# Varying a nanobody against 14 kDa phosphohistidine phosphatase

The target is 14 kDa phosphohistidine phosphatase: MANSAEVDDKNYHILNSFTDVDIDESGTFKYILIKLTDRRSSSSKFIVRGYSWASYHADILDRLTASFEAASLTVECVGGGRIRRNENEILVYGYSTGFGRADHTITAERLRKAFPTLKISYSNDGY

The starting nanobody, numbered sequentially along its chain: QVQLQESGGGLVQAGGSLRLSCAASGNIRRNNFMGWYRQAPGKEREFVAAIIGDVYTAYADSVKGRFTISRDNAKNTVYLQMNSLKPEDTAVYYCASTAGIYWGQGTQVTVSS

Predicted structure:
């Protein structure tokens, strides 16, 4: 019988080591939707990353790529947009000129799970 | 938000050892990636080592076998043990979290021949 520590180790997936959502606490800022794929298992997930320091959507991807590749993950930006966030709500909208519009419904789903007390909405309008 | 503070840099002769520390505070548990990067004068910042979750470590080829990354989760601190140091390891070493989103201010490592 595998003990519970061995079962936990065998069920540990590197994808679980990266949170689904990391975004700034307030303001209006660029975001990208990323598909991470574990090269060993071919399992994948979508993650949301958005930061006020990013002048371009590509700046976010550029800062993250080496670290995800060190974790043996394939990193794919599947679009971008903007997030407007305050204490009560998050609006997801816009697009990236370089990566195209993210599927904001995926982003909104992740945000609702991460911030269950905030009003989460999206729009395919704007920039 | 994550705040990072490095320590342990200094001057060391080639062949010697140093241990760098990085203390993290803030919401570090949402981002299980902790790593070290370095930048030599006139060169781009490069990846050195990372510890991801409790089970994965990764190293740049240039440091494999010589450097070891570890963490103390109770102290939210990551360590870089650097053995068999070479002049080529001379750089400012930066601690990073959240896959490179948050950075410390850096600590200088100088390896003399």
């Amino acid at each position: 019988m595998a003990n519970s520590a061995e079962v936990d180790d065998k069920n540990y997936h590197i994808l679980n080591s990266f949170t689904d959502v990391d975004i700034d606490e307030s303001g209006t800022f660029k975001y990208i939707l990323i598909k991470l794929t574990d090269r060993r298992s071919s399992s994948s997930k979508f993650i949301v990353r958005g930061y006020s320091w990013a002048s371009y959507h590509a700046d976010i991807l550029d800062r993250l790529t080496a670290s995800f590749e060190a974790a043996s993950l394939t990193v794919e930006c599947v679009g971008g947009g903007r997030i407007r966030r305050n204490e009560n709500e998050i609006l997801v909208y816009g697009y990236s000129t370089g990566f195209g519009r993210a599927d904001h419904t995926i982003t909104a789903e992740r945000l609702r799970k991460a911030f269950p007390t905030l009003k989460i909405s999206y729009s395919n309008d704007g920039y | 938000q994550v705040q990072l503070q490095e320590s342990g840099g200094g001057l060391v002769q080639a062949g010697g050892s140093l241990r760098l520390s990085c203390a993290a505070s803030g919401n570090i548990r949402r981002n299980n990636f902790m790593g070290w990067y370095r930048q030599a004068p006139g060169k781009e910042r490069e990846f050195v080592a990372a510890i991801i979750g409790d089970v994965y470590t990764a190293y740049a080829d240039s440091v494999k076998g010589r450097f070891t990354i570890s963490r103390d989760n109770a102290k939210n601190t990551v360590y870089l043990q650097m053995n068999s140091l070479k002049p080529e390891d001379t750089a400012v070493y930066y601690c990073a979290s959240t896959a490179g989103i948050y950075w410390g201010q850096g600590t200088q490592v100088t390896v003399s021949s």

All structures and binding effects here are model predictions, and experiments might show something different.

## 1. F33L, I52V and A58T

The binder's F33, in CDR1, rests against target F18 and S67. In CDR2, I52 touches target I14, F18 and A71, while A58 meets A70. This triple variant is predicted to be a far weaker binder than the incumbent, the starting design. It has no reliable bound structure. Shrinking two side chains around target F18 may loosen the fit, but no single substitution can be blamed.

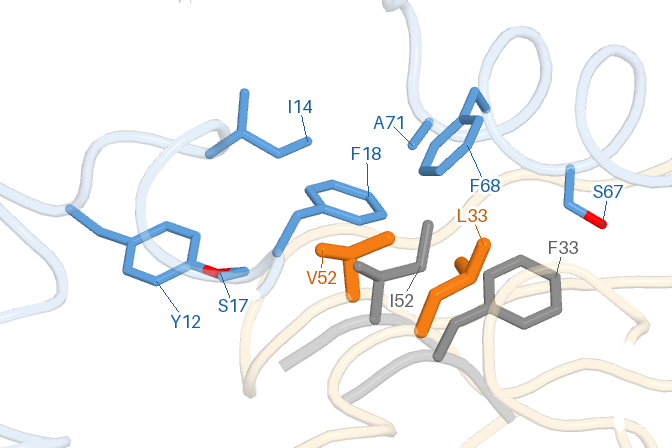
I52V and F33L near target I14, F18 and S67, with old side chains in gray, new ones in orange and target residues in blue. Throughout, dashed lines are the polar contacts of just the one model drawn; the description keeps to bonds found in a majority of the models.

## 2. I101F

I101, in CDR3, nestles among target Y51, W53, R63 and L64, and its backbone hydrogen-bonds to R63. Relative to the incumbent, I101F is expected to bind much worse. The variant cannot be placed with confidence, perhaps because a rigid ring is too bulky for a site that accommodates isoleucine.

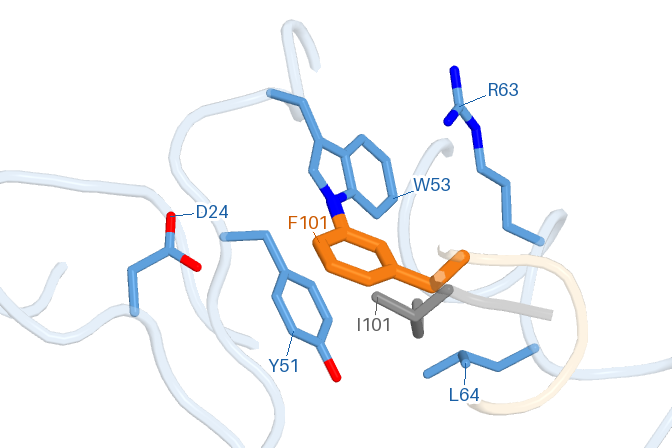
I101F with target Y51, W53, R63 and L64.

## 3. G53L

G53, in CDR2, only grazes target Y12. When you put G53L into the binder, predicted affinity falls, and the binding geometry becomes uncertain. Leucine may crowd the target, or the loop may need glycine's backbone freedom.

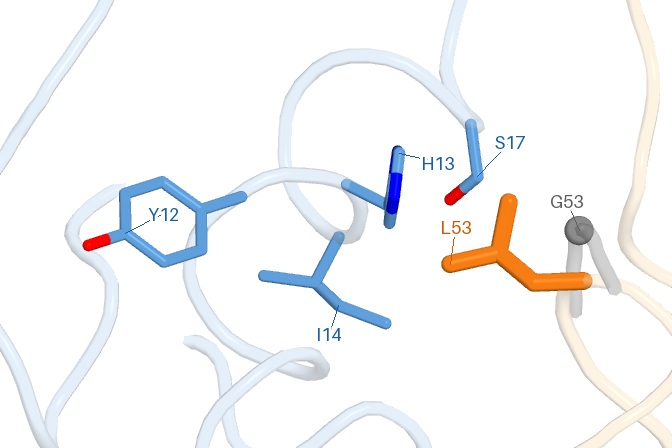
G53L beside target Y12, H13, I14 and S17.

## 4. A99L

A99, in CDR3, lies against target F68 and makes a backbone hydrogen bond to S67. The A99L variant is modelled as a weaker binder than the incumbent. No dependable complex emerges. With the backbone held so close to the target helix, there may be little room beyond alanine's methyl group.

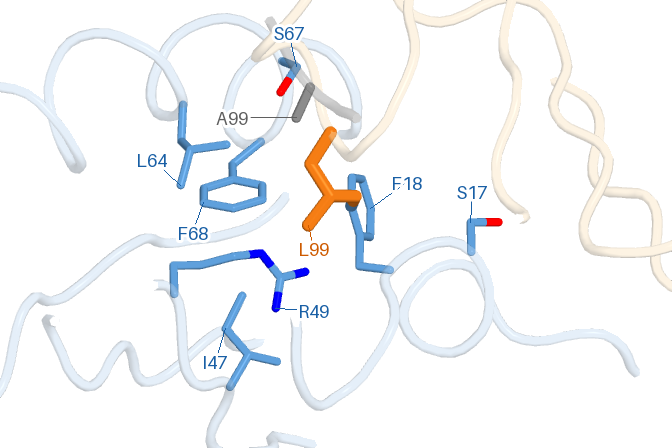
A99L among target F18, L64, S67 and F68.

## 5. F33I

Here the binder's F33, which contacts target F18 and S67, changes alone. Relative to the incumbent, F33I is predicted to bind far worse, with no settled placement on the target. Isoleucine is still hydrophobic, so the ring's size and flat face probably matter, which would also fit the variant containing F33L.

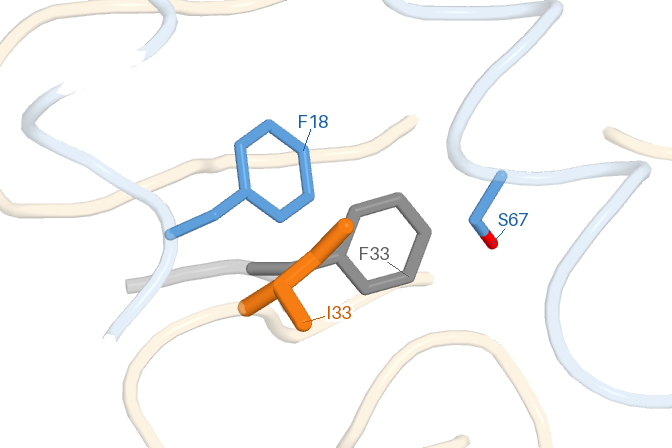
F33I with target F18 and S67.

## 6. N31P, A58S and A99L

N31, in CDR1, has no lasting target contact, while A58 touches target A70 and A99 engages S67 and F68. With these three substitutions, computed affinity falls. The bound arrangement is again unclear. A99L is unfavorable alone and could account for this, leaving the effects of proline and serine unknown.

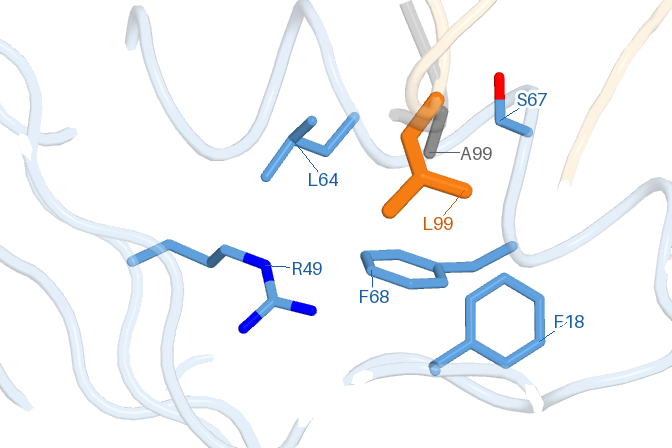
A99L, one of the three substitutions, near target L64, S67 and F68.

## 7. T98K

T98, in CDR3, brushes target D22 and L64. The T98K variant is predicted to be a much weaker binder than the incumbent. Lysine might seem a natural partner for D22, but no trustworthy complex forms. Its long, charged side chain may be hard to fit this close to the interface.

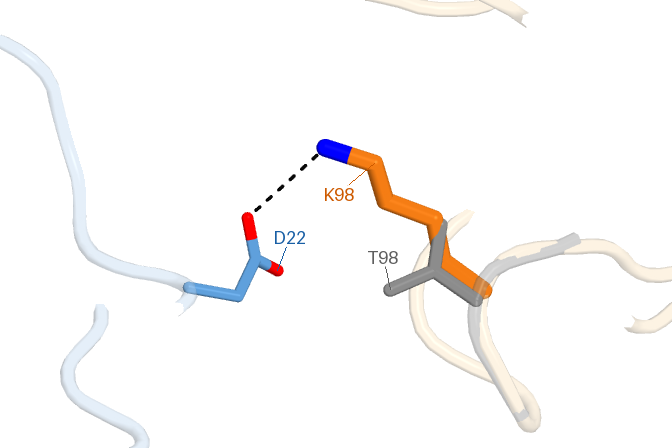
T98K and target D22.

## 8. A58I

The binder's A58 reaches only A70 on the target. Relative to the incumbent, A58I is expected to bind better, and it becomes the new incumbent. I58 covers both A70 and A71, while the binder shifts and its I52 loses touch with A71. The larger hydrophobic side chain probably fills space over these two small helix residues.

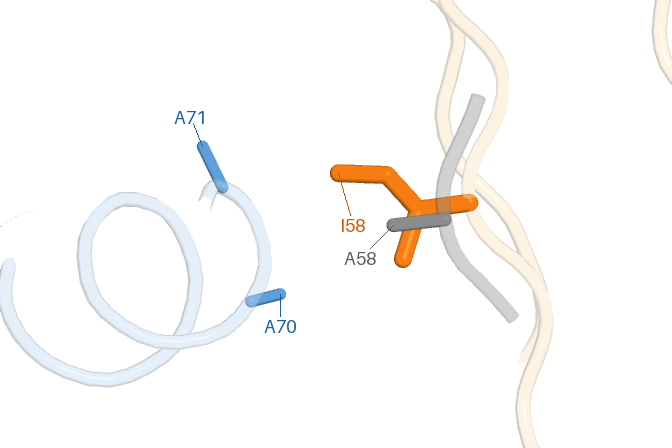
A58I against target A70 and A71.

## 9. N32D

N32, in CDR1, hydrogen-bonds to the backbone of target S17 in the incumbent. When you put N32D into the binder, predicted affinity rises, so the substitution is kept.

D32 itself holds no stable contact, but others rearrange. The binder's R29 meets target T19, T98 settles against D22, and Y102 hydrogen-bonds to D22. Meanwhile, R30 loses its salt bridge with target D22 and its hydrogen bond to the I23 backbone. The benefit appears indirect, perhaps from a repositioned loop.

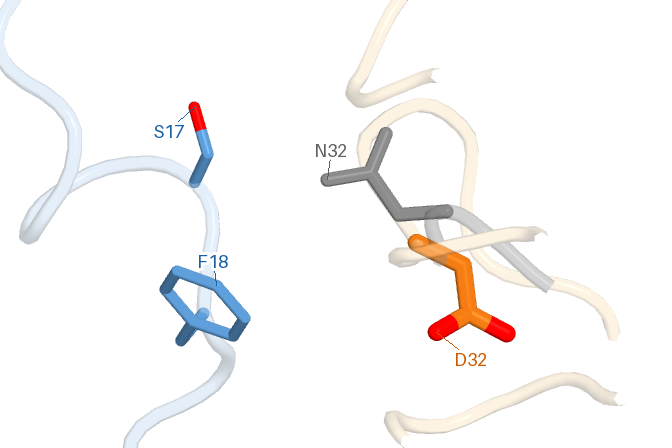
N32D near target S17 and F18.

## 10. N31I

The binder's N31 now just skims target S17. The N31I variant is computed to be a weaker binder than the incumbent. I31 finds no consistent partner, so the contacts offer little explanation.

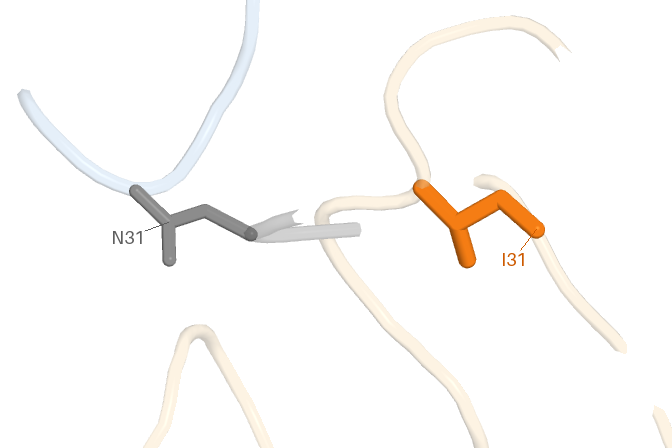
N31I, with the old binder laid onto the new pose and no target residue close enough to draw.

## 11. I52V, T57N and I101N

I52 touches target I14, S17 and F18, and T57, also in CDR2, has no regular contact. I101 sits against target Y51, W53 and L64, with its backbone bonded to R63. Relative to the incumbent, this combination is predicted to bind far worse.

V52 retains all three partners, and N57 gains none. N101 keeps Y51 and R63 and hydrogen-bonds to W53, but loses L64. The binder also shifts, and its Y102 lets go of target D22. A polar amide in a largely hydrophobic site is the likeliest cause, though it is not tested alone.

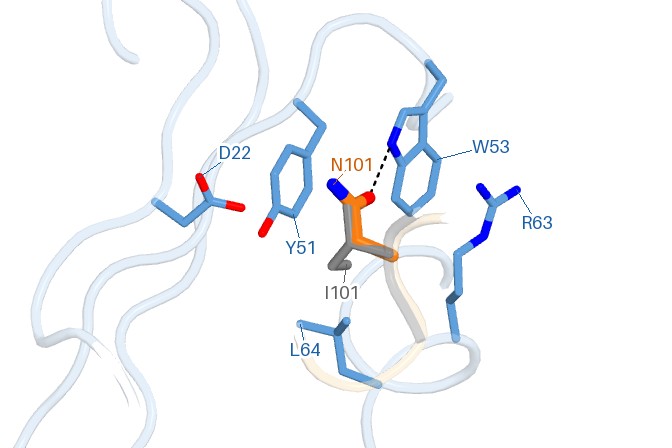
I101N with target Y51, W53, R63 and L64.

## 12. I28T, R30T and I52V

In CDR1, neither I28 nor R30 holds a steady target contact, while I52 still touches target I14, S17 and F18. When you put all three substitutions into the binder, modelled affinity rises, and they carry forward together.

T28 stays unengaged, T30 reaches target T19 and D22, and V52 keeps only F18. The binder's D32 now touches target F18 and hydrogen-bonds to the T19 backbone, while R29 leaves T19. CDR1 may be seating more snugly, but the credit cannot be divided. I52V has now appeared in both losing and winning combinations, so its own effect is unresolved.

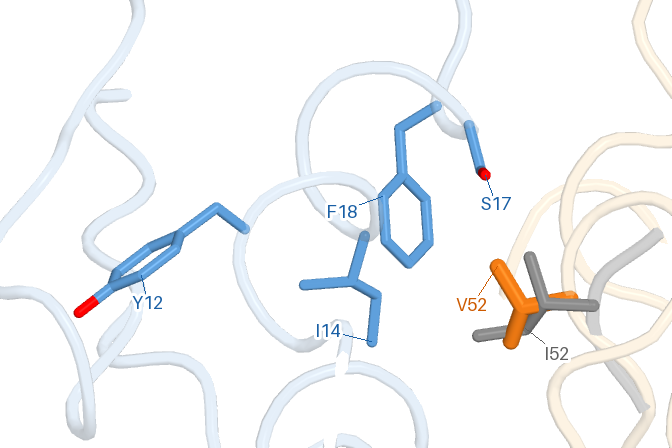
I52V beside target I14, S17 and F18.

## 13. T98N

The binder's T98 leans on target D22 without a hydrogen bond. The T98N variant is predicted to be a stronger binder than the incumbent and replaces it.

N98 hydrogen-bonds to D22, while Y102 gives up that role. The binder's N27 also gains a hydrogen bond to target E25, and V52 regains S17. Given the result with lysine, this spot seems to suit a compact, neutral donor.

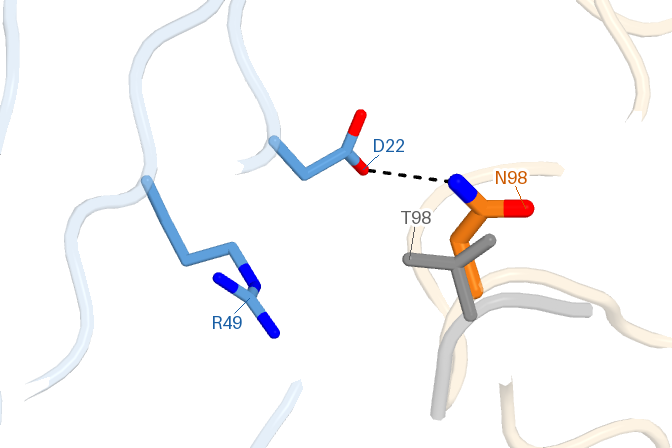
T98N with target D22 and R49.

## 14. N31D

The binder's N31 has no persistent partner on the target. Relative to the incumbent, N31D is expected to bind worse. D31 makes no steady contact either, so the interface does not explain the loss. Since isoleucine also fares worse here, asparagine may help shape the loop.

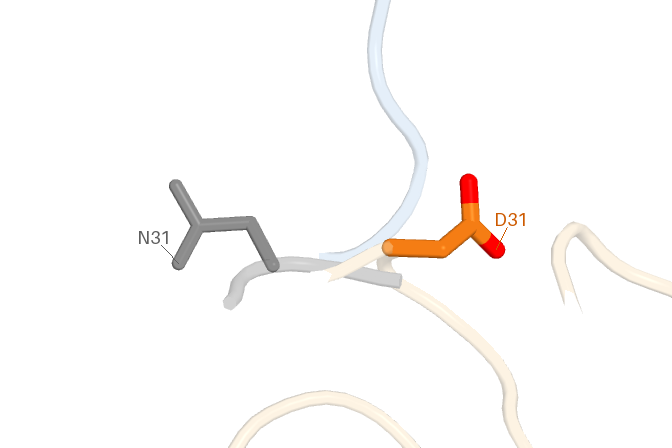
N31D, with the old binder overlaid on the new pose and no target residue within drawing range.

## 15. N31Y, Y56T and Y102D

N31 remains unengaged, Y56 in CDR2 lies against target H13 and I14, and Y102 in CDR3 lightly touches target D24 and Y51. With these substitutions, predicted affinity falls sharply.

Y31 and D102 have no stable contacts, while T56 touches target Y12 and hydrogen-bonds to S17. The binder shifts and its R29 forms a salt bridge with target D22, but N98 loses D22 and A99 loses F68. The new polar contacts seem not to offset a displaced CDR3, though the responsible substitution is unknown.

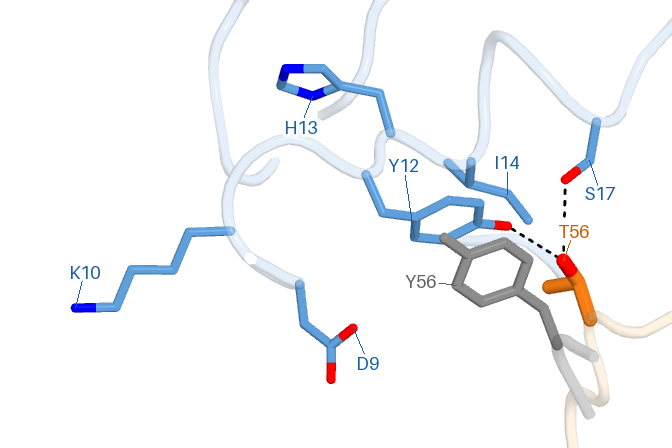
Y56T near target Y12, H13, I14 and S17.

## 16. T57I

The binder's T57 makes no sustained contact with the target. The T57I variant is modelled as a stronger binder than the incumbent and is kept.

I57 makes none either, but neighboring I58 gains target I14, and framework Y37 gains target A66. Isoleucine may act indirectly by adjusting how this strand sits.

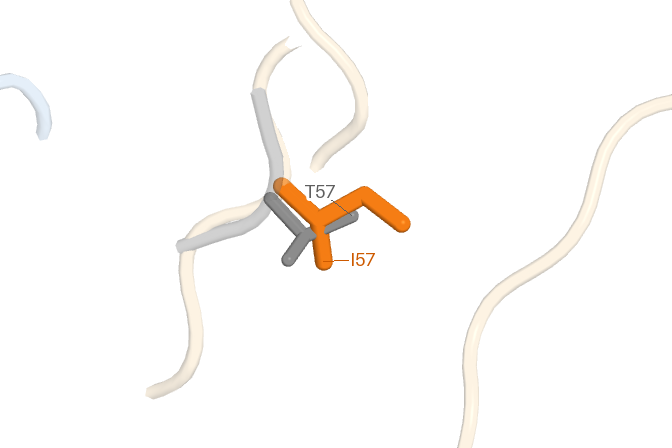
T57I, with no target residue near enough to show.

## What this target wants

The best design overall carries I28T, R30T, N32D, I52V, T57I, A58I and T98N. It is predicted to bind far better than the start, with a confidently modelled interface.

Its sequence is: QVQLQESGGGLVQAGGSLRLSCAASGNTRTNDFMGWYRQAPGKEREFVAAIVGDVYIIYADSVKGRFTISRDNAKNTVYLQMNSLKPEDTAVYYCASNAGIYWGQGTQVTVSS

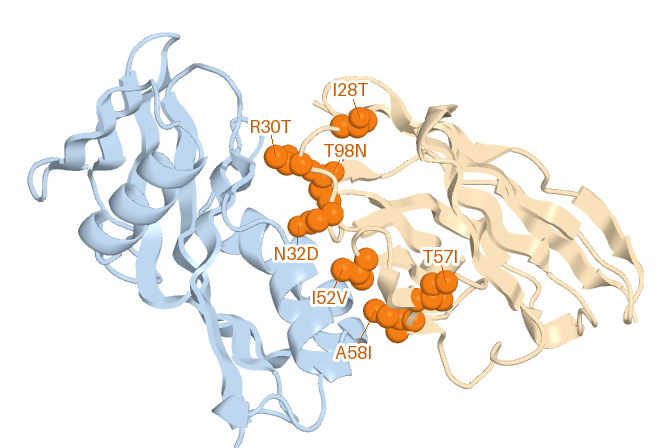
The whole final complex, with the target in pale blue, the binder in pale orange and side chains that differ from the start as orange spheres.

The predictions favor closely fitted hydrophobic side chains over the target's helices. The binder wants an aromatic ring at 33 against target F18 and S67, and isoleucine at 58 over I14, A70 and A71. A small A99 suits target F68, and aliphatic I101 suits Y51, W53 and L64, while their backbones hydrogen-bond to S67 and R63, respectively. The binder's V52 and Y56 help cover target I14, and framework Y37 and F47 engage S67 and A70.

Along the polar edge, the predictions favor short side chains. In the final complex, the binder's T30 and N98 hydrogen-bond to target D22, and N27 to E25. D32 bonds to the backbone of target T19 and forms a salt bridge with R49.

The changes the predictions disfavor are leucine at 53 or 99, lysine at 98, loss of the ring at 33, and phenylalanine or possibly a polar residue at 101. They also favor keeping N31 and choosing I57, although neither holds a steady contact with the target.